Client: My target is a tail fiber assembly protein from Hafnia, or possibly one domain of it. Its sequence is: MQLINLKIYEPTQKLSDDALYLIDENGLDWYESQSKFSDDTLKIACDDQGVIRSSSFDASMLWPESLSVFEVDKNNIPQDLSLDGSWQFTNGMIIPRKYSAEELIAKAEDKKARLISVANAHISPLERAVRYNMATDDERKKLEEWEVYSVLLSRVDTSVISSIEWPNPPM

My starting binder is this nanobody: QVQLQESGGGLVQPGGSLRLSCAASGSSVSLMYMGWYRQAPGKQRELVAAINPDGYPNYADSVKGRFTISRDNAKNTVYLQMNSLKPEDTAVYYCTAIHPPRNERYWGQGTQVTVSS

Structure prediction before any mutation:
Amino acid sequence: MQLINLKIYEPTQKLSDDALYLIDENGLDWYESQSKFSDDTLKIACDDQGVIRSSSFDASMLWPESLSVFEVDKNNIPQDLSLDGSWQFTNGMIIPRKYSAEELIAKAEDKKARLISVANAHISPLERAVRYNMATDDERKKLEEWEVYSVLLSRVDTSVISSIEWPNPPM
Amino acid sequence: QVQLQESGGGLVQPGGSLRLSCAASGSSVSLMYMGWYRQAPGKQRELVAAINPDGYPNYADSVKGRFTISRDNAKNTVYLQMNSLKPEDTAVYYCTAIHPPRNERYWGQGTQVTVSS
């Protein structure tokens, strides 16, 4: 059982005025289709690149708007399956996702932004302690270490994936 | 039992930016599908952006690359960053939360966004 590219639509009869409904490319309604899945299969919702974005053994837990839904035998589920975008569904199998160069650059940029945010969170209170002459010698040293780390982070070039060098955070 | 309150709407010139916020109260939304819909006068309500419990976003084609949805489950809040606004983005923007197994849907009261010179 599968549904392809589910989209919002208006059925002739609604359960309530505020109810939202999904229909696939072949005219299958999402709510009517839920009972047609096997009880012991994993239902996966995939984007248009086949990347797994949500899953449940209970189809009613899913809202697969703009996704396609497939079912996978429980014996064919990788033990380390996650929903972080690292898995795809191709030719009936769940396999590790293949990332494009652009996607790898975007992942590297996200990592850089997150590490800078963490560094700033450490720096901010230490700066205040130094500014008001309340910092210990250890706090002054840690401020310098986090500031150096933050500078090194800002210089990381994420545009060439094979040459990215991530500095180590302070201990 | 969940109440949604939008904020951040207003008047902006074409090419401008706005950030909408939707604060939820009454229950946690961490397991819910969150989204933004919009409705212009005389038109049907349409999807703008949605975000699943794991943080995966989905966008209408008309807003891809310009709008960004995000969620902060610790603050029980969802956001819509709207950049490069156009007059056709003028609408009332509604926050929604969906709990699929119970067929429960929650809507905010809406916030007006007007893009005009």

Where does it sit?

Consultant: In the model, CDR1 and CDR3 meet a largely hydrophobic patch around the target's Leu20, Tyr31, Met61, Leu62 and Trp63, while CDR2 reaches its Arg53, Ser66 and Leu83. Numbering is sequential along each chain, not an antibody scheme. Every structure and binding effect here is computed, not measured. We compare each candidate with the template, the best design so far, and substitutions are always in the binder.

Client: What about Tyr56Asp, Asn58Lys and Pro101Gly together?

Consultant: Tyr56 lies against the target's Arg53, Asn58 hydrogen-bonds to its Ser66, and Pro101 touches its Ser60 and Met61. Predicted affinity decreases sharply, and no reliable pose emerges. Losing an aromatic face or loosening CDR3 could each contribute.

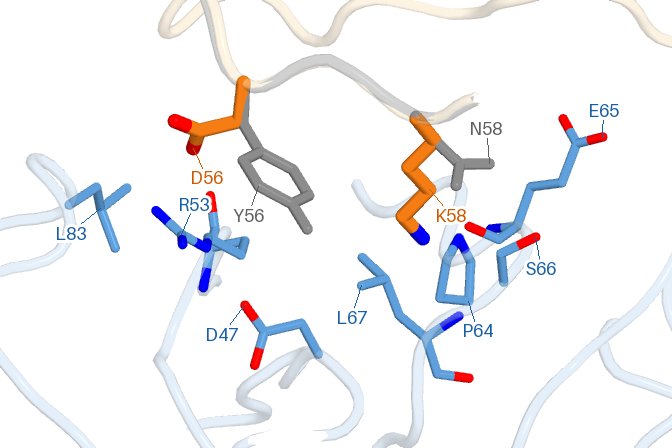
Tyr56Asp and Asn58Lys overlaid on the template's pose near the target's Arg53 and Ser66, with old side chains gray, new ones orange and target residues blue. Each close-up shows one of several predicted models, with close polar atoms joined by dashes; some don't hold up in repeat predictions, and the text doesn't count them.

Client: And Ile98Tyr?

Consultant: Ile98, in CDR3, rests on the target's Trp63. The calculation strongly disfavors the substitution and cannot place the binder with confidence. A tyrosine ring may be too bulky there.

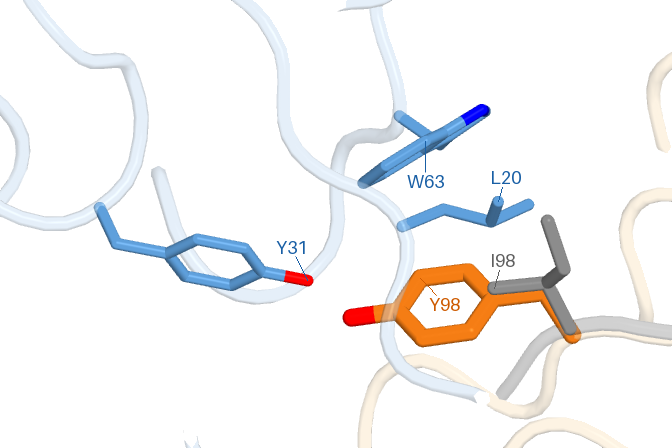
Ile98Tyr overlaid on the template's pose, beside the target's Leu20, Tyr31 and Trp63.

Client: How does Tyr33Asn fare?

Consultant: Tyr33, in CDR1, covers the target's Leu62 and Trp63. Predicted affinity decreases steeply, leaving no dependable pose. A small amide probably cannot replace the ring against those hydrophobic side chains.

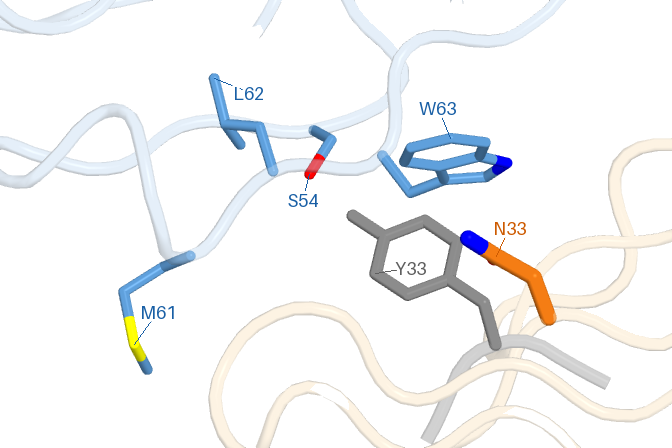
Tyr33Asn with the target's Leu62 and Trp63.

Client: What happens with His99Asp?

Consultant: His99, in CDR3, has no consistent contact with the target. The candidate is heavily disfavored by the calculation, and its pose is uncertain. Contacts don't explain this; perhaps histidine supports the loop's shape.

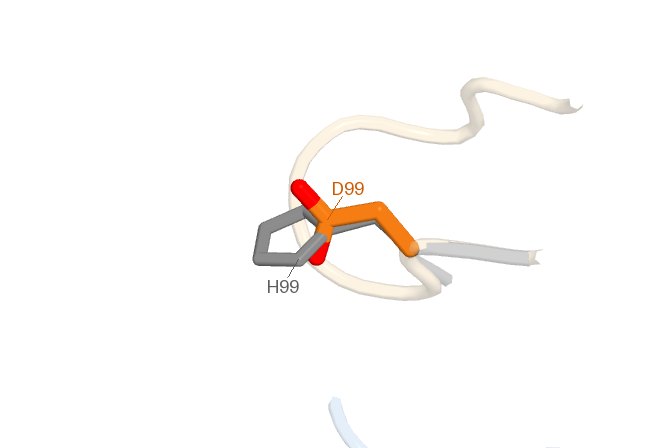
His99Asp, with no target residue close enough to draw.

Client: Suppose we combine Asn52Leu, Tyr56Gln, Pro100Tyr and Asn103Tyr?

Consultant: Asn52 hydrogen-bonds to the backbone of the target's Arg53, which Tyr56 also touches. Pro100 nestles against the target's Met61, Leu62 and Trp63, and Asn103 hydrogen-bonds to its Tyr31. Predicted affinity decreases greatly, with no credible pose. Both loops are disturbed, so no single cause stands out.

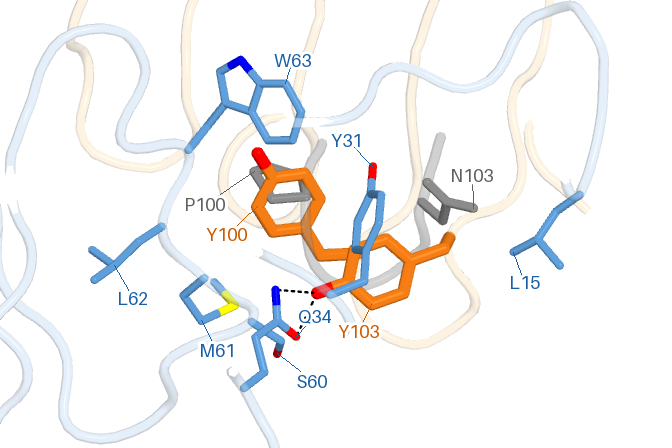
Pro100Tyr and Asn103Tyr near the target's Tyr31, Met61 and Trp63.

Client: What about Tyr33Leu, Asp54Ser, Tyr56Phe and Arg105Phe?

Consultant: Tyr33 and Tyr56 sit as before, Asp54 touches the target's Leu83, and Arg105 lies along its Ala19 and Leu20. The calculation strongly disfavors this set and finds no trustworthy pose. Losing the Tyr33 ring may be enough, though the others could contribute.

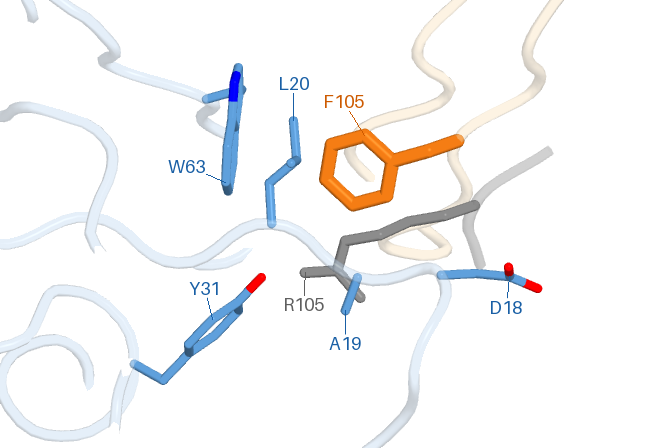
Arg105Phe beside the target's Ala19 and Leu20.

Client: And Tyr33Asp, Asp54Glu and Tyr56Trp?

Consultant: The original residues touch the target's Leu62 and Trp63, its Leu83, and its Arg53, respectively. There is a large decrease in predicted affinity, and the placement is unreliable. A charge against the hydrophobic patch is a plausible cause, but is not isolated.

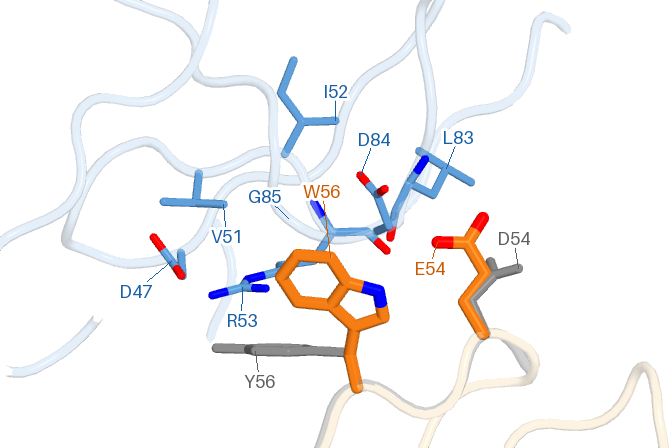
Tyr56Trp and Asp54Glu overlaid on the template's pose, near the target's Arg53 and Leu83.

Client: How about Leu31Gly, Asn58Arg and Asn103His?

Consultant: The binder's Leu31, in CDR1, makes no steady contact, while Asn58 and Asn103 hydrogen-bond to the target's Ser66 and Tyr31. Predicted affinity increases, making this the template. Arg58 forms a salt bridge with the target's Glu65, and His103 packs against its Leu15 and Tyr31, although Pro100 loses its Leu62. Gly31 stays out of contact. Charge pairing and ring packing may both help, but their shares are unknown.

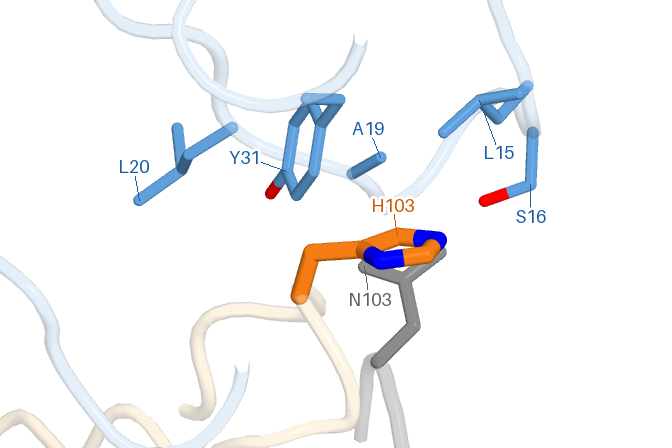
Asn103His with the target's Leu15 and Tyr31.

Client: What does Tyr33Met do?

Consultant: In this template, Tyr33 covers the target's Leu62 and Trp63 and also hydrogen-bonds to the Trp63 backbone. Methionine is strongly disfavored by the calculation, with no convincing pose. Hydrophobicity alone seems insufficient; the flat ring, and possibly its hydroxyl, appears to matter.

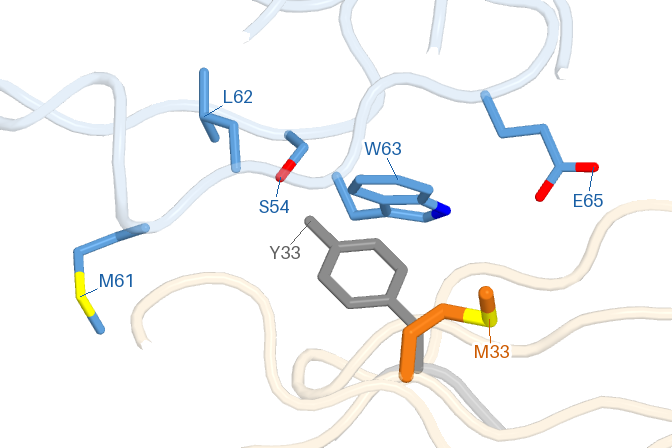
Tyr33Met beside the target's Leu62 and Trp63.

Client: And Glu104Leu?

Consultant: Glu104, in CDR3, only grazes the target's Asp18 and Ala19. The calculation favors leucine, so it is carried forward. Leu104 settles against Asp18, and Pro100 gains the target's Leu62 and Trp63, while Pro101 loses its Ser60 and His103 its Leu15. Removing a negative charge beside an aspartate probably relieves repulsion.

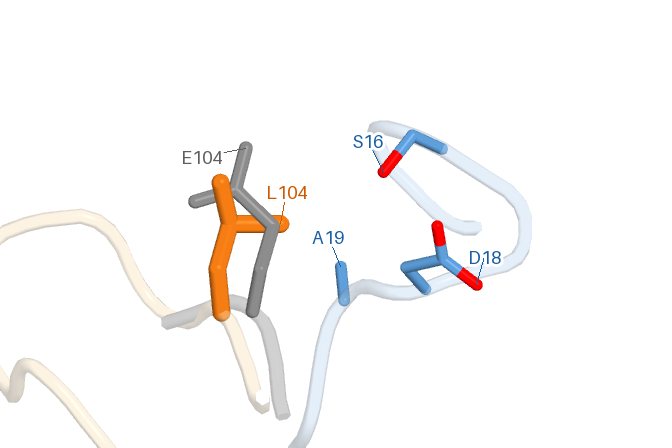
Glu104Leu near the target's Asp18 and Ala19.

Client: What about Leu104Tyr?

Consultant: Leu104 touches just the target's Asp18. Predicted affinity increases, and tyrosine enters the template. It spans both Asp18 and Ala19, so a broader uncharged surface may be the advantage. Pro101 regains the target's Ser60 and His103 reaches its Trp63, while Pro100 lets go of Leu62 and Trp63.

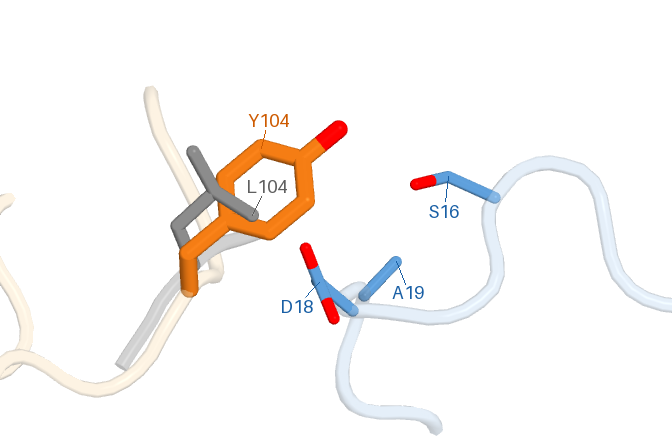
Leu104Tyr with the target's Ser16, Asp18 and Ala19.

Client: Take Met32Tyr, Pro53Ala, Arg102Leu and Tyr104Leu together.

Consultant: Met32, Pro53 and Arg102, one in each CDR, have no steady target contacts; Tyr104 covers the target's Asp18 and Ala19. The combination is favored by the calculation and becomes the template. Leu104 keeps both contacts, and the other three still make none. Asp54 gains a hydrogen bond to the target's Ser54 and Pro100 recovers its Leu62 and Trp63, while Tyr33 loses its backbone hydrogen bond and Pro101 its Ser60 contact. Since tyrosine outdoes leucine at 104 in isolation, the gain likely comes from somewhere among the other three, perhaps through loop shape.

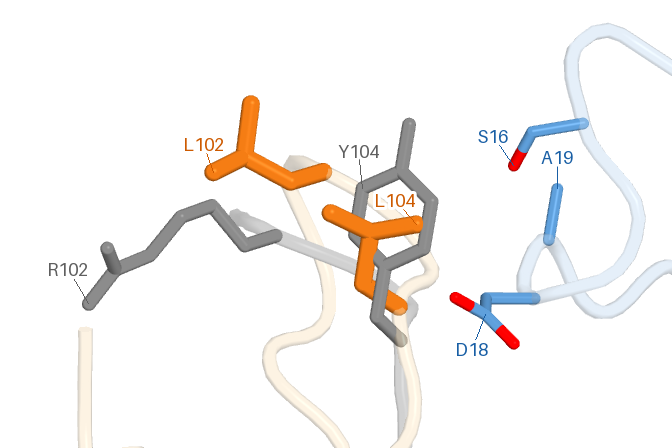
Tyr104Leu and Arg102Leu, with the target's Ser16, Asp18 and Ala19.

Client: How do Tyr33Thr, Pro100Tyr and Pro101Gln fare?

Consultant: Tyr33 rests on the target's Trp63 and Pro101 on its Met61. Pro100 touches its Met61, Leu62 and Trp63, with a backbone hydrogen bond to its Tyr31. Predicted affinity decreases drastically, and no firm pose remains. Stripping three rings from one hydrophobic patch probably undoes the fit.

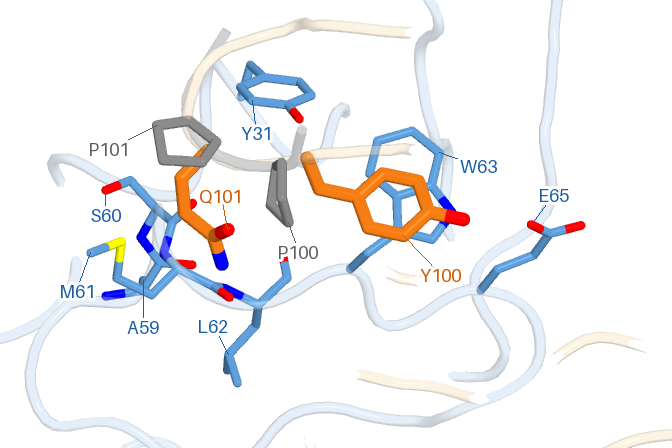
Pro100Tyr and Pro101Gln overlaid on the template's pose, near the target's Met61, Leu62 and Trp63.

Client: And Asp54Pro?

Consultant: Asp54 hydrogen-bonds to the target's Ser54 and touches its Leu83. Predicted affinity is essentially unchanged, so the template stays. Proline packs against both residues, which may offset the lost hydrogen bond.

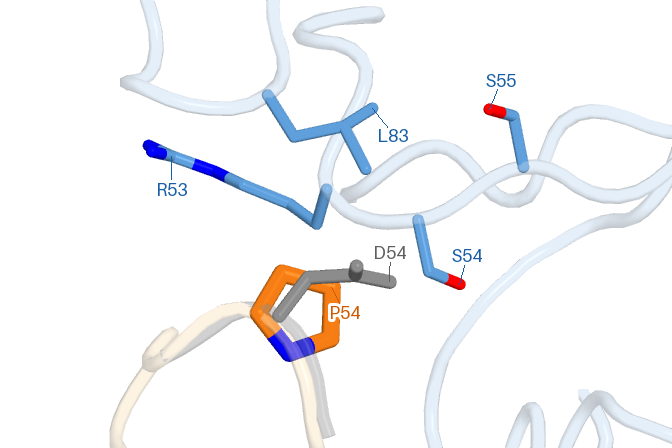
Asp54Pro beside the target's Ser54 and Leu83.

Client: What about Asn52Lys?

Consultant: Asn52 holds the backbone of the target's Arg53 through a hydrogen bond. The calculation disfavors lysine. The binder adopts a different pose, in which Lys52 has no steady partner. A long, positive side chain probably cannot reproduce that short link, particularly near an arginine.

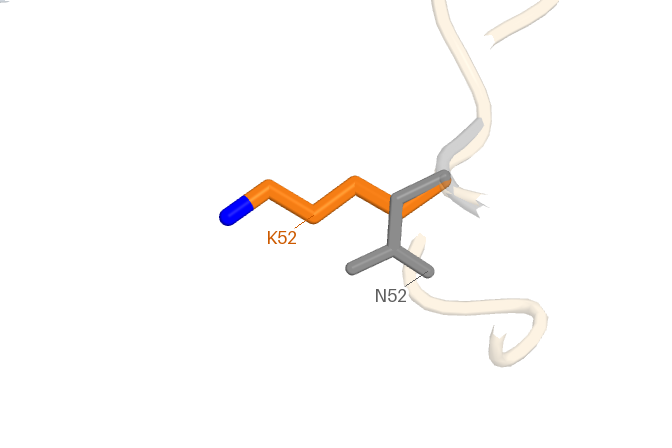
Asn52Lys, with the old binder laid onto the new pose and no target residue near enough to draw.

Client: Consider Asp54Leu, Pro100Asn and Pro101Ala.

Consultant: Asp54 meets the target's Ser54 and Leu83, and the prolines sit on the patch around its Met61. Predicted affinity decreases sharply, without a reliable pose. Position 54 tolerates one nonpolar replacement, so I suspect the lost prolines, though this candidate cannot establish that.

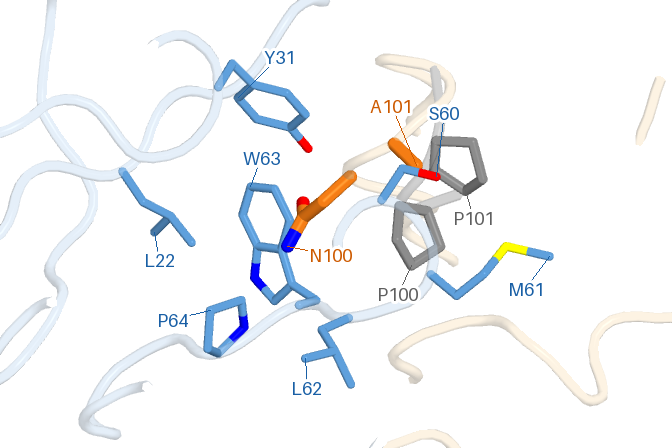
Pro100Asn and Pro101Ala overlaid on the template's pose, near the target's Tyr31, Met61 and Trp63.

Client: And Pro101Ser alone?

Consultant: Pro101 leans on the target's Met61. Serine is strongly disfavored by the calculation. Its backbone hydrogen-bonds to that of the target's Ser60, but Pro100, His103 and Leu104 lose the target's Leu62, Tyr21 and Ala19, respectively. Proline's rigidity probably positions the whole loop, which one new bond cannot make up for.

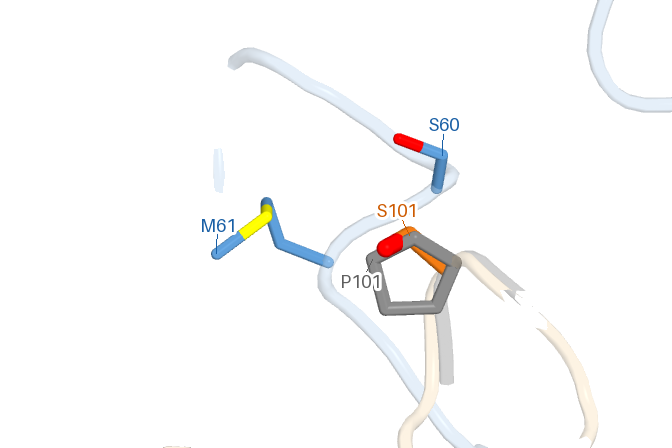
Pro101Ser with the target's Ser60 and Met61.

Client: What does His103Thr do?

Consultant: His103 hydrogen-bonds to the backbone of the target's Leu20 through both its backbone and its side chain, and packs against the target's Tyr21 and Tyr31. The decrease in predicted affinity is large. Threonine keeps the backbone pairing, hydrogen-bonds to Tyr31 and touches Trp63, but loses Tyr21 and the side-chain bond to Leu20. Pro100 slips off the target's Trp63 and Pro101 trades its Met61 for Ser60, although Tyr33 regains its backbone bond. Threonine may be too short to seat the loop as histidine does.

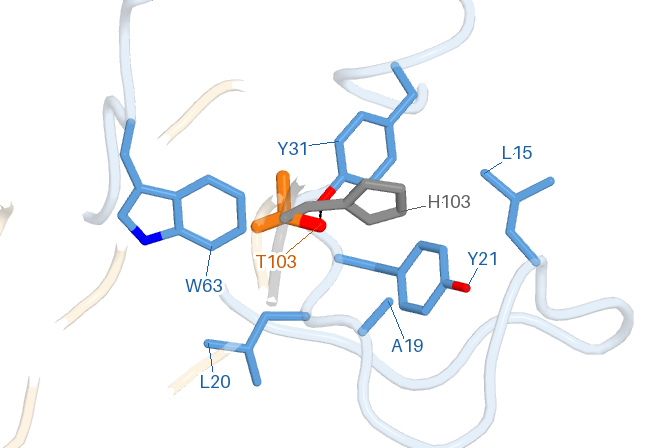
His103Thr among the target's Leu20, Tyr21, Tyr31 and Trp63.

Client: Which design comes out best overall?

Consultant: The template carrying Leu31Gly, Met32Tyr, Pro53Ala, Asn58Arg, Arg102Leu, Asn103His and Glu104Leu. Its modelled interface is confident, and its predicted affinity is far above the starting design's. Its sequence is: QVQLQESGGGLVQPGGSLRLSCAASGSSVSGYYMGWYRQAPGKQRELVAAINADGYPRYADSVKGRFTISRDNAKNTVYLQMNSLKPEDTAVYYCTAIHPPLHLRYWGQGTQVTVSS

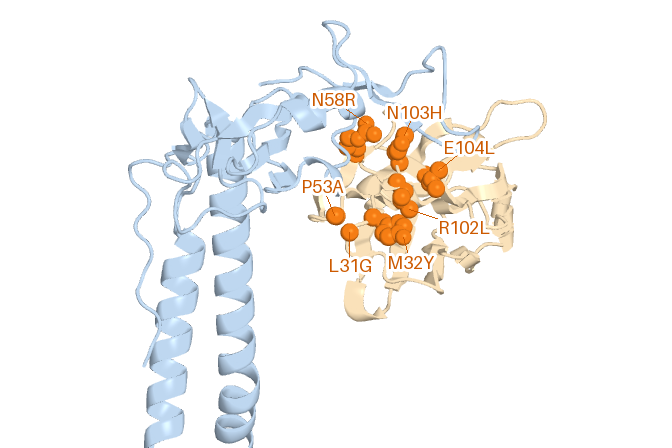
The final complex, with the target pale blue, the binder pale orange and side chains that differ from the start as orange spheres.

Client: So what does this target want from a binder?

Consultant: The predictions favor close hydrophobic packing around the target's Met61, Leu62 and Trp63, supplied by an aromatic Tyr33, a compact Ile98 and rigid prolines at 100 and 101, though Pro100 is only ever changed alongside others. They favor histidine at 103, linking the target's Leu20 backbone and two tyrosines, and an uncharged leucine or tyrosine at 104, beside its Asp18.

In CDR2, they favor a short hydrogen-bonding Asn52 at the target's Arg53, while 54 accepts aspartate or proline. Tyr56 against that arginine, Arg58 paired with the target's Glu65, and Arg105 on its Leu20 complete the modelled interface, but none is tested alone.

The calculations argue against nonaromatic residues at 33, lysine at 52, tyrosine's bulk at 98, a flexible residue at 101, threonine at 103 and an acid at 104. They also favor keeping His99 over aspartate, since even a residue without a steady target contact can matter.